# Tuning a nanobody against a RelE/ParE family toxin

The target is a type II toxin-antitoxin system RelE/ParE family toxin from Chitinophagaceae.

Target sequence: MPKYFITKKAVEDLTAIWEYTFETWSERQADKYYAMLAATFEQILEHPEMGKKYPEVDAGLMGLRVGKHIVFYRMMPANDIEVIRILHQSMDLKSRMEE

Starting nanobody, numbered sequentially along the chain: QVQLVESGGGLVQAGDSLRLSCAASGRTDSLVQMAWFRQAPGKEREFVAAIDLSFLNTYYADSVRGRFTISKDNAKNTVNLRMNSLKSEDTAIYYCAAAEYLLLNSPHLADVYDYWGQGTQVTVSS

The predicted pose of the binder on its target:
Amino acid sequence: MPKYFITKKAVEDLTAIWEYTFETWSERQADKYYAMLAATFEQILEHPEMGKKYPEVDAGLMGLRVGKHIVFYRMMPANDIEVIRILHQSMDLKSRMEE
Amino acid sequence: QVQLVESGGGLVQAGDSLRLSCAASGRTDSLVQMAWFRQAPGKEREFVAAIDLSFLNTYYADSVRGRFTISKDNAKNTVNLRMNSLKSEDTAIYYCAAAEYLLLNSPHLADVYDYWGQGTQVTVSS
Repeated sequence: MPKYFITKKAVEDLTAIWEYTFETWSERQADKYYAMLAATFEQILEHPEMGKKYPEVDAGLMGLRVGKHIVFYRMMPANDIEVIRILHQSMDLKSRMEE
Repeated sequence: QVQLVESGGGLVQAGDSLRLSCAASGRTDSLVQMAWFRQAPGKEREFVAAIDLSFLNTYYADSVRGRFTISKDNAKNTVNLRMNSLKSEDTAIYYCAAAEYLLLNSPHLADVYDYWGQGTQVTVSS
């Protein structure tokens, strides 16, 4: 059964998004946005090819847009998925990926 | 790199409560999820509960839901398992486990955890 693994950096990205949403809107909206991102991870497992390729950032990197963010991921053996980063679409992707 | 030490096991009577603790040391800033597993004599190791260390979402095996509570101590690198209404079938060695990945759809799978403690014995007599 395929699994998705969320990296430490991606967890930090999730935390920052949750905190921003909480401060801007509400706890309920922050939880809702988190749930939407978690549901997107399941969609990526089912159809890992649906993301856009980002070879200009890193070889093998894929990205799927969710709201104002892009979920960056890479395919692993056994059809598993590694979620690398979750970055706002307006960010300098190459610079932030090298953090 | 990371060491996990369980404590709080012992002999209790059915219906009693017990609190297990798991202390993490070493490079603990890399940890994002912790869990409890247990193994009864002659049985395979089974999932008990897990907690993510950032959002504090909790996961429970059906056999312990409503009776056990996993929690994180905010001031320490410690995760606790409060076990209420203990039954003889809860008798087992309880193991702490930790992972450097968040395991949203696989918190119950032992092979995805990176670090393990040595275990603490819990014995529930009738």

All structures and binding effects here are computed estimates that only experiments could confirm.

## 1. S54Y

Would S54Y make the nanobody worse or better at binding the target?

Result: Better, by prediction. In the binder's CDR2, serine only grazes the target's V11 and T15. Tyrosine rests against V11, probably covering more of that nonpolar helix residue. This variant becomes the working design.

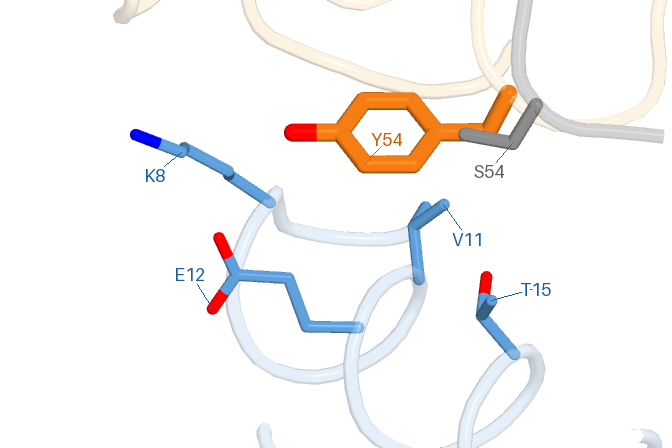
S54Y with target K8, V11, E12 and T15; close-ups show the old side chain gray, the new one orange and target residues blue. Dashes in these pictures mark polar contacts in a single prediction; only those that persist from model to model count as bonds in the text.

## 2. F55Q

Which direction does affinity move with F55Q?

Result: Sharply downward, in the model. The CDR2 phenylalanine lies against target L14, T15 and Y34, a patch that plausibly suits a nonpolar ring. With polar glutamine, no reliable complex emerges, so F55 stays.

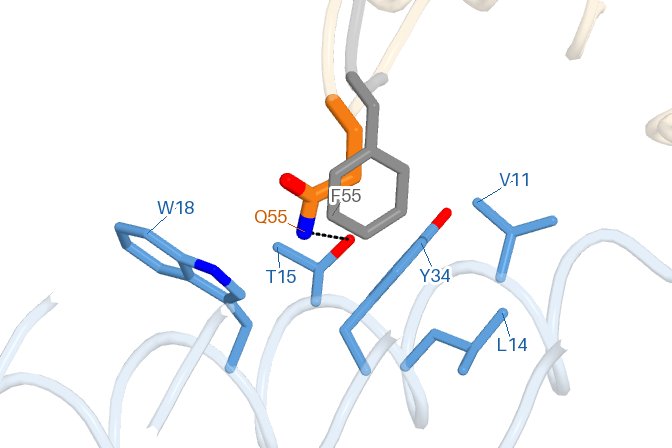
F55Q with target V11, L14, T15, W18 and Y34.

## 3. L104M

Does L104M make this a weaker binder?

Result: Not weaker; it is predicted to be stronger. Leucine in CDR3 contacts target Y4, I6 and F41. Methionine keeps these and reaches Y34, perhaps because its longer, flexible chain fits among the aromatic rings. L104M joins the working design.

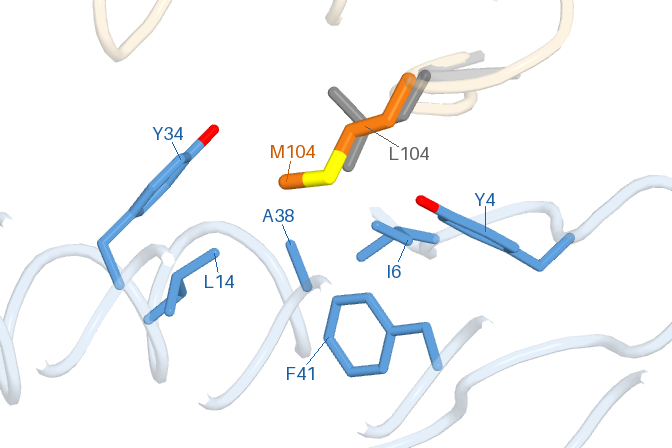
L104M with target Y4, I6, L14, Y34, A38 and F41.

## 4. Y101Q

In what direction, if any, would Y101Q move binding?

Result: Downward, as computed. The CDR3 tyrosine covers target F5, I6, T7 and E82 and hydrogen-bonds to E82. Glutamine keeps the bond but packs only against F5, suggesting that the ring's breadth matters. Elsewhere, binder N105 gains target K3, while binder M104 loses target Y34. Y101 stays.

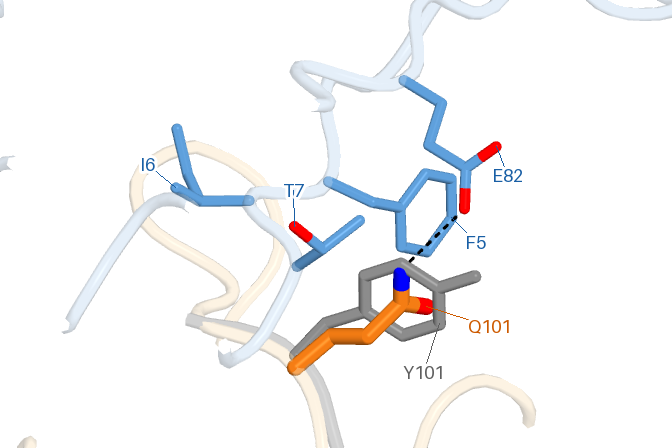
Y101Q with target F5, I6, T7 and E82.

## 5. F55V

Is the F55V variant a poorer binder than the working design?

Result: Yes, it is predicted to be much poorer. Phenylalanine now spans target L14, T15, W18 and Y34, whereas valine reaches only Y34. Being nonpolar is apparently not enough when the side chain is this short, and the variant is dropped.

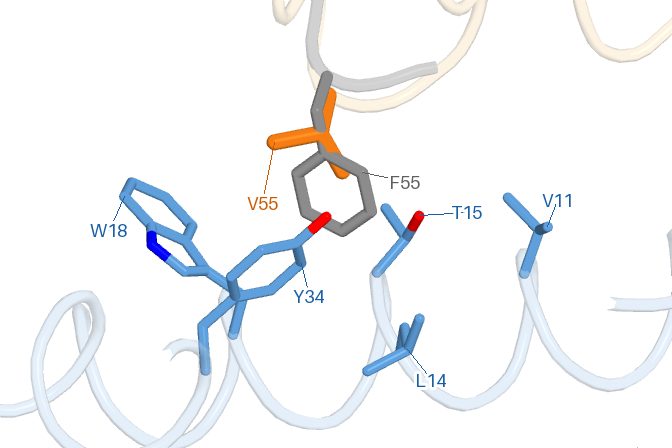
F55V with target V11, L14, T15, W18 and Y34.

## 6. L109E

Does L109E damage the interface?

Result: No, predicted binding holds. Leucine in CDR3 leans on target K3. Glutamate could in principle pair with that lysine's positive charge, but it only brushes the residue. This contact seems to matter little, and L109 is kept.

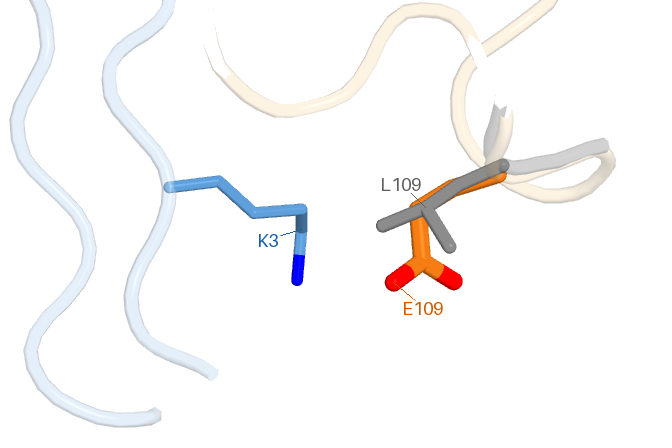
L109E with target K3.

## 7. N57R

Would N57R make binding worse or better?

Result: Neither, according to the model. Asparagine in CDR2 hydrogen-bonds to target Y34. Arginine preserves that bond and adds packing against the tyrosine, but the extra contact brings no clear benefit. N57 remains.

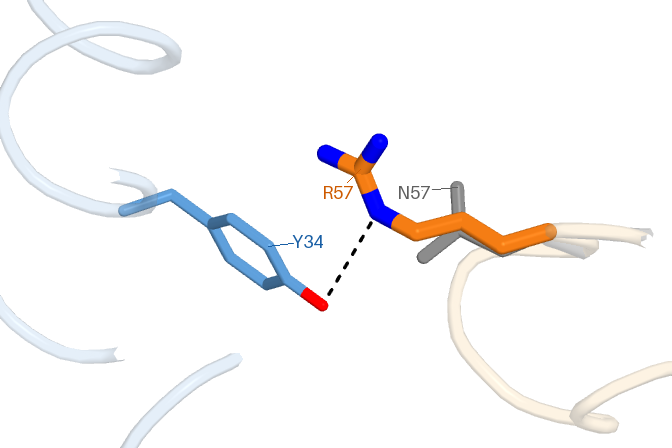
N57R with target Y34.

## 8. F55L

Which way does affinity move with F55L?

Result: Predicted affinity stays about where it is. Leucine gives up target L14 but holds T15, W18 and Y34, while binder M104 picks up target A38. An aromatic ring therefore looks optional if the side chain has enough reach. The working design keeps F55.

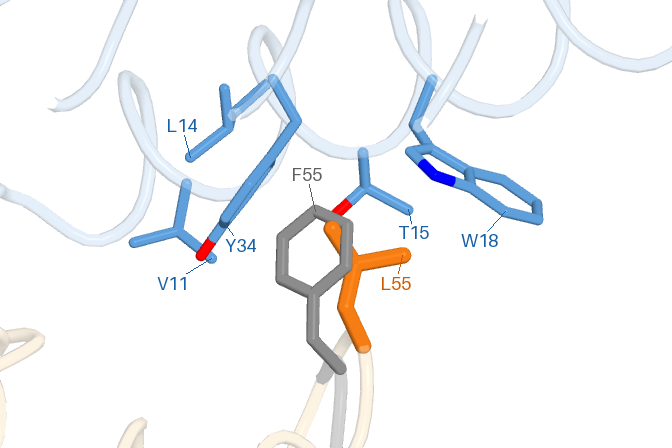
F55L with target V11, L14, T15, W18 and Y34.

## 9. D29Y+F55Q+L103V

Does D29Y+F55Q+L103V make this a weaker binder?

Result: Yes, weaker by prediction. In CDR1, position 29 loses its backbone hydrogen bond to target K8. Glutamine at 55 retains only Y34 of phenylalanine's partners, and binder V32 loses target V11. In CDR3, valine at 103 keeps target F5 and adds K3. The blame cannot be assigned to one mutation, and none is carried forward.

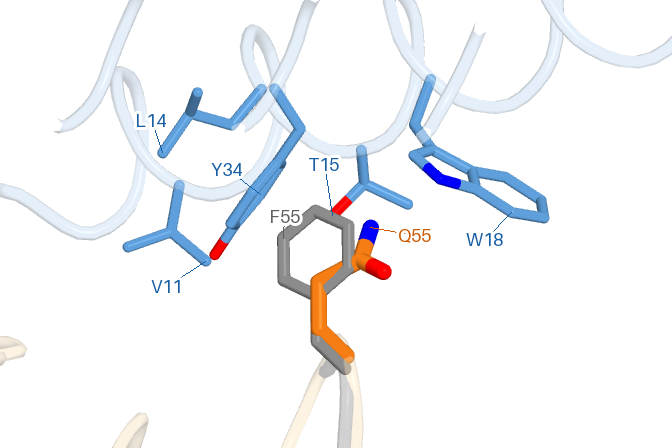
F55Q with target V11, L14, T15, W18 and Y34.

## 10. F55N

In what direction, if any, would F55N move binding?

Result: Steeply downward, as modelled. No dependable bound arrangement is found. Asparagine is both short and polar, so it probably cannot replace the ring across target L14, T15, W18 and Y34. It is set aside.

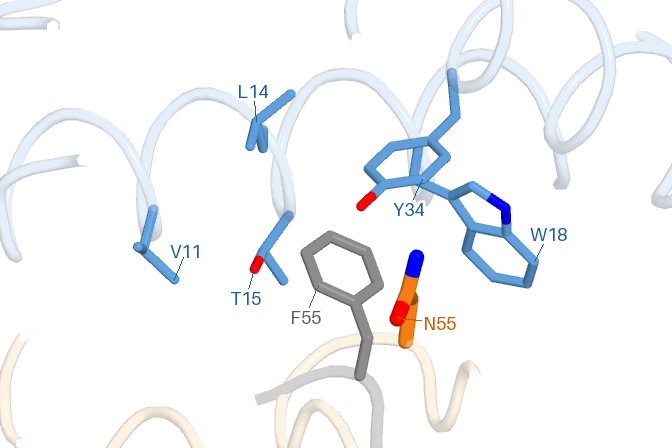
F55N with target V11, L14, T15, W18 and Y34.

## 11. D29E

Is the D29E variant a poorer binder than the working design?

Result: No, it is predicted to be equivalent. Glutamate keeps both the negative charge and the backbone hydrogen bond to target K8, so the added length seems unimportant. D29 stays.

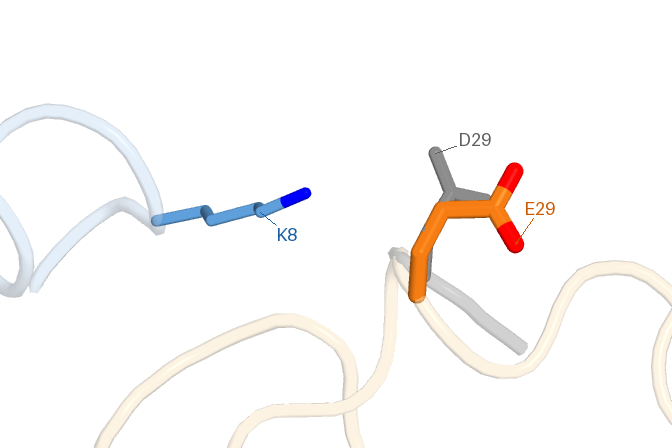
D29E with target K8.

## 12. E100K

Does E100K harm the interface?

Result: No, binding is expected to hold. Glutamate and lysine at this CDR3 position both merely skim target I6 and K8, which may explain why reversing the charge does so little. E100 is retained.

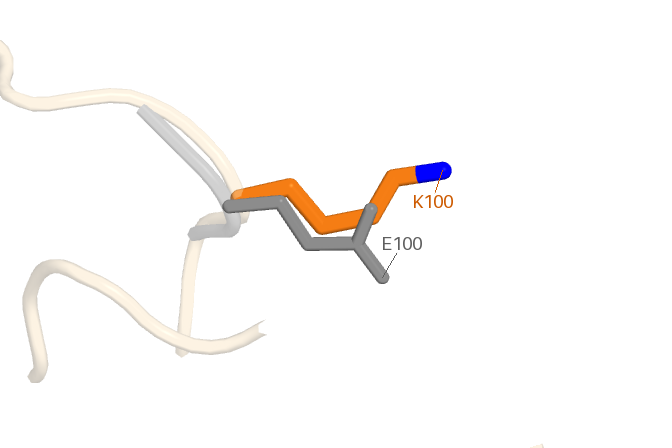
E100K, with no target residue close enough to be drawn.

## 13. V32L

Would V32L make binding worse or better?

Result: Far worse, by prediction. Valine in CDR1 nestles against target K8 and V11. Leucine keeps only K8, and binder F55 loses target W18. The larger side chain may disturb a snug fit and shift the neighboring loop. V32 stays.

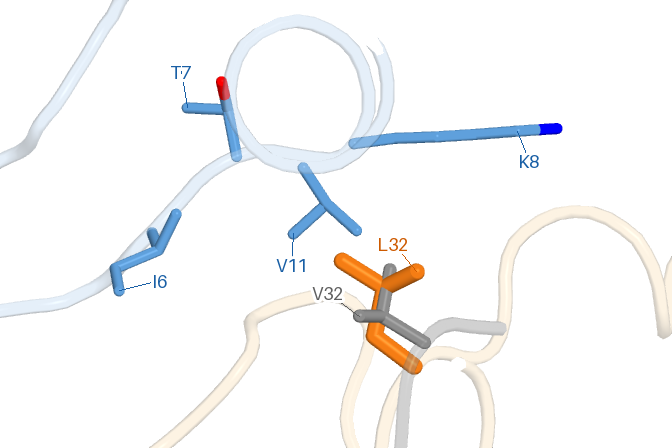
V32L with target I6, T7, K8 and V11.

## 14. Y101T

Which direction does affinity move with Y101T?

Result: A long way down, in the model. Threonine hardly reaches target F5 and I6, and both the contact with T7 and the hydrogen bond to E82 disappear. Its hydroxyl likely sits too near the backbone to replace tyrosine's. The variant is dropped.

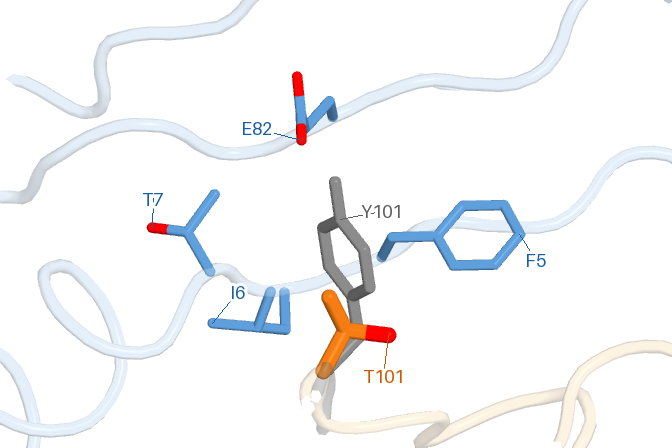
Y101T with target F5, I6, T7 and E82.

## 15. V32A+Y54K+L109H

Does V32A+Y54K+L109H make this a weaker binder?

Result: Yes, predicted binding is much weaker. The original residues contact target K8 and V11 (from 32), V11 (from 54) and K3 (from 109). Changing both of these V11 partners could be costly, but with no trustworthy complex and three simultaneous mutations, the cause is unresolved. None is kept.

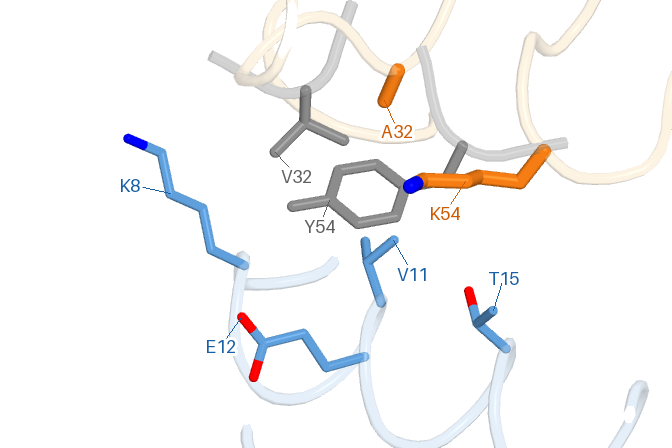
Y54K and V32A with target K8, V11, E12 and T15.

## 16. Y54F+F55Y+Y101K

In what direction, if any, would Y54F+F55Y+Y101K move binding?

Result: Far downward, as computed. The CDR2 mutations remove a hydroxyl beside target V11 and add one near target W18 and Y34, while lysine replaces the ring over target F5, I6, T7 and E82. The model cannot place this variant reliably. Earlier losses at 101 make Y101K a suspect, though it is not isolated. The working design is unchanged.

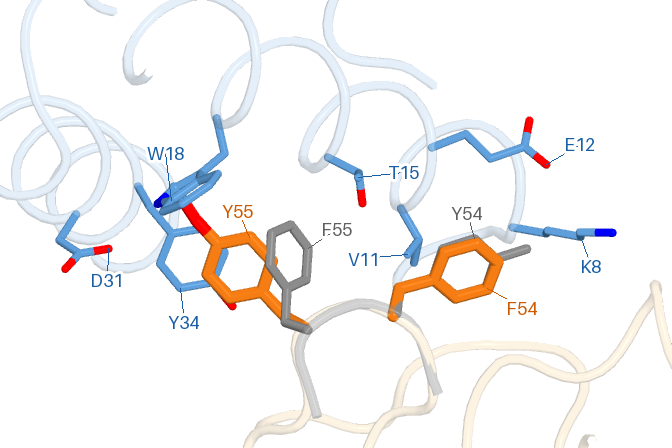
F55Y and Y54F with target K8, V11, E12, T15, W18, D31 and Y34.

## 17. Y101I

Is the Y101I variant a poorer binder than the working design?

Result: Yes, far poorer by prediction, and no convincing complex forms. Isoleucine offers neither a flat ring to cover target F5, I6 and T7 nor a side-chain donor for E82, which may account for the loss. Y101 stays.

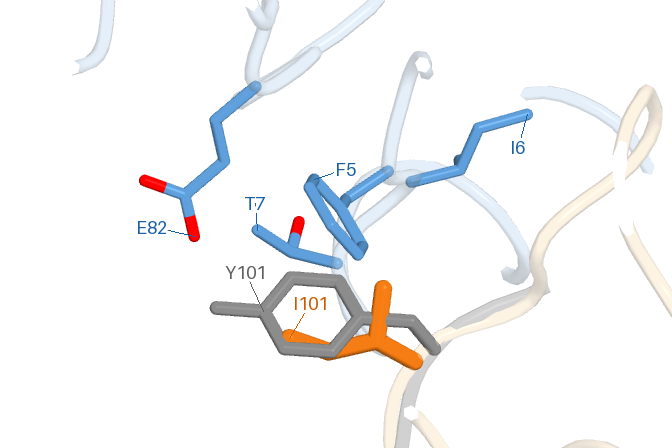
Y101I with target F5, I6, T7 and E82.

## 18. F55Q+L103V+S106A

Does F55Q+L103V+S106A damage the interface?

Result: No, it is predicted to benefit binding. Glutamine at 55 holds target W18 and Y34 but gives up L14 and T15. Valine at 103 adds target K3 to its F5 contact, and alanine at 106 in CDR3 touches K3, as serine did.

The contacts do not readily explain the gain. F55Q fared badly alone, before L104M was added, and F55Q+L103V lost ground alongside D29Y. Glutamine's effect seems to depend on its surroundings, and no single mutation can take the credit. All three enter the working design.

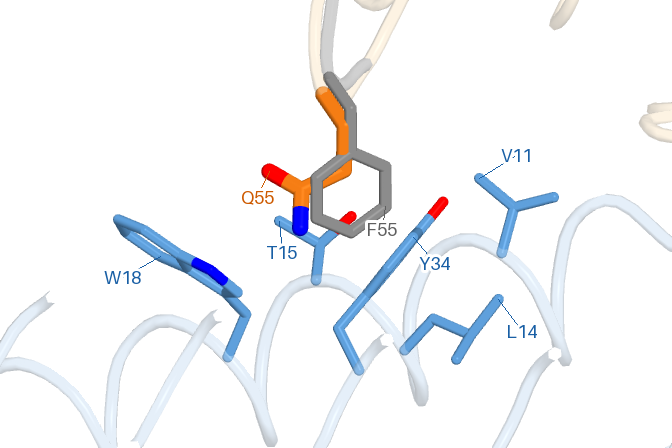
F55Q with target V11, L14, T15, W18 and Y34.

## The best design

The best design carries S54Y+F55Q+L103V+L104M+S106A. It is predicted to bind far better than the starting nanobody, and its interface is modelled with confidence.

Final sequence: QVQLVESGGGLVQAGDSLRLSCAASGRTDSLVQMAWFRQAPGKEREFVAAIDLYQLNTYYADSVRGRFTISKDNAKNTVNLRMNSLKSEDTAIYYCAAAEYLVMNAPHLADVYDYWGQGTQVTVSS

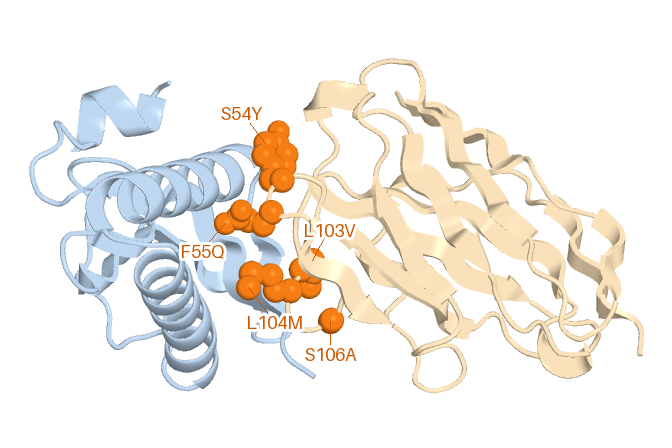
The whole final complex, with the target pale blue, the binder pale orange and side chains that differ from the start as orange spheres.

## What this target wants

The predictions favor a CDR3 that lies along the target's K3 to I6 strand. Binder L102 makes a backbone-to-backbone hydrogen bond with target I6, and binder N105 bonds to the backbone of target P2 and Y4; neither position was varied. Position 101 favors tyrosine, which combines broad packing with a hydrogen bond to target E82. Glutamine, threonine and isoleucine all lower predicted binding there. At 104, flexible, nonpolar methionine is preferred to leucine against target Y4, I6 and F41.

On the helix bearing target K8 and V11, the predictions favor compact valine over leucine at binder position 32, and bulky tyrosine over serine at 54. Position 55 appears to need enough reach for target W18 and Y34. Phenylalanine and leucine both serve, while the shorter valine and asparagine are best avoided. Glutamine appears in an improved design only with L103V and S106A, so the three are safest kept together.

D29E, N57R, E100K and L109E each leave predicted binding about the same. At those positions, the model tolerates the changes tried, even in charge, but does not reward them.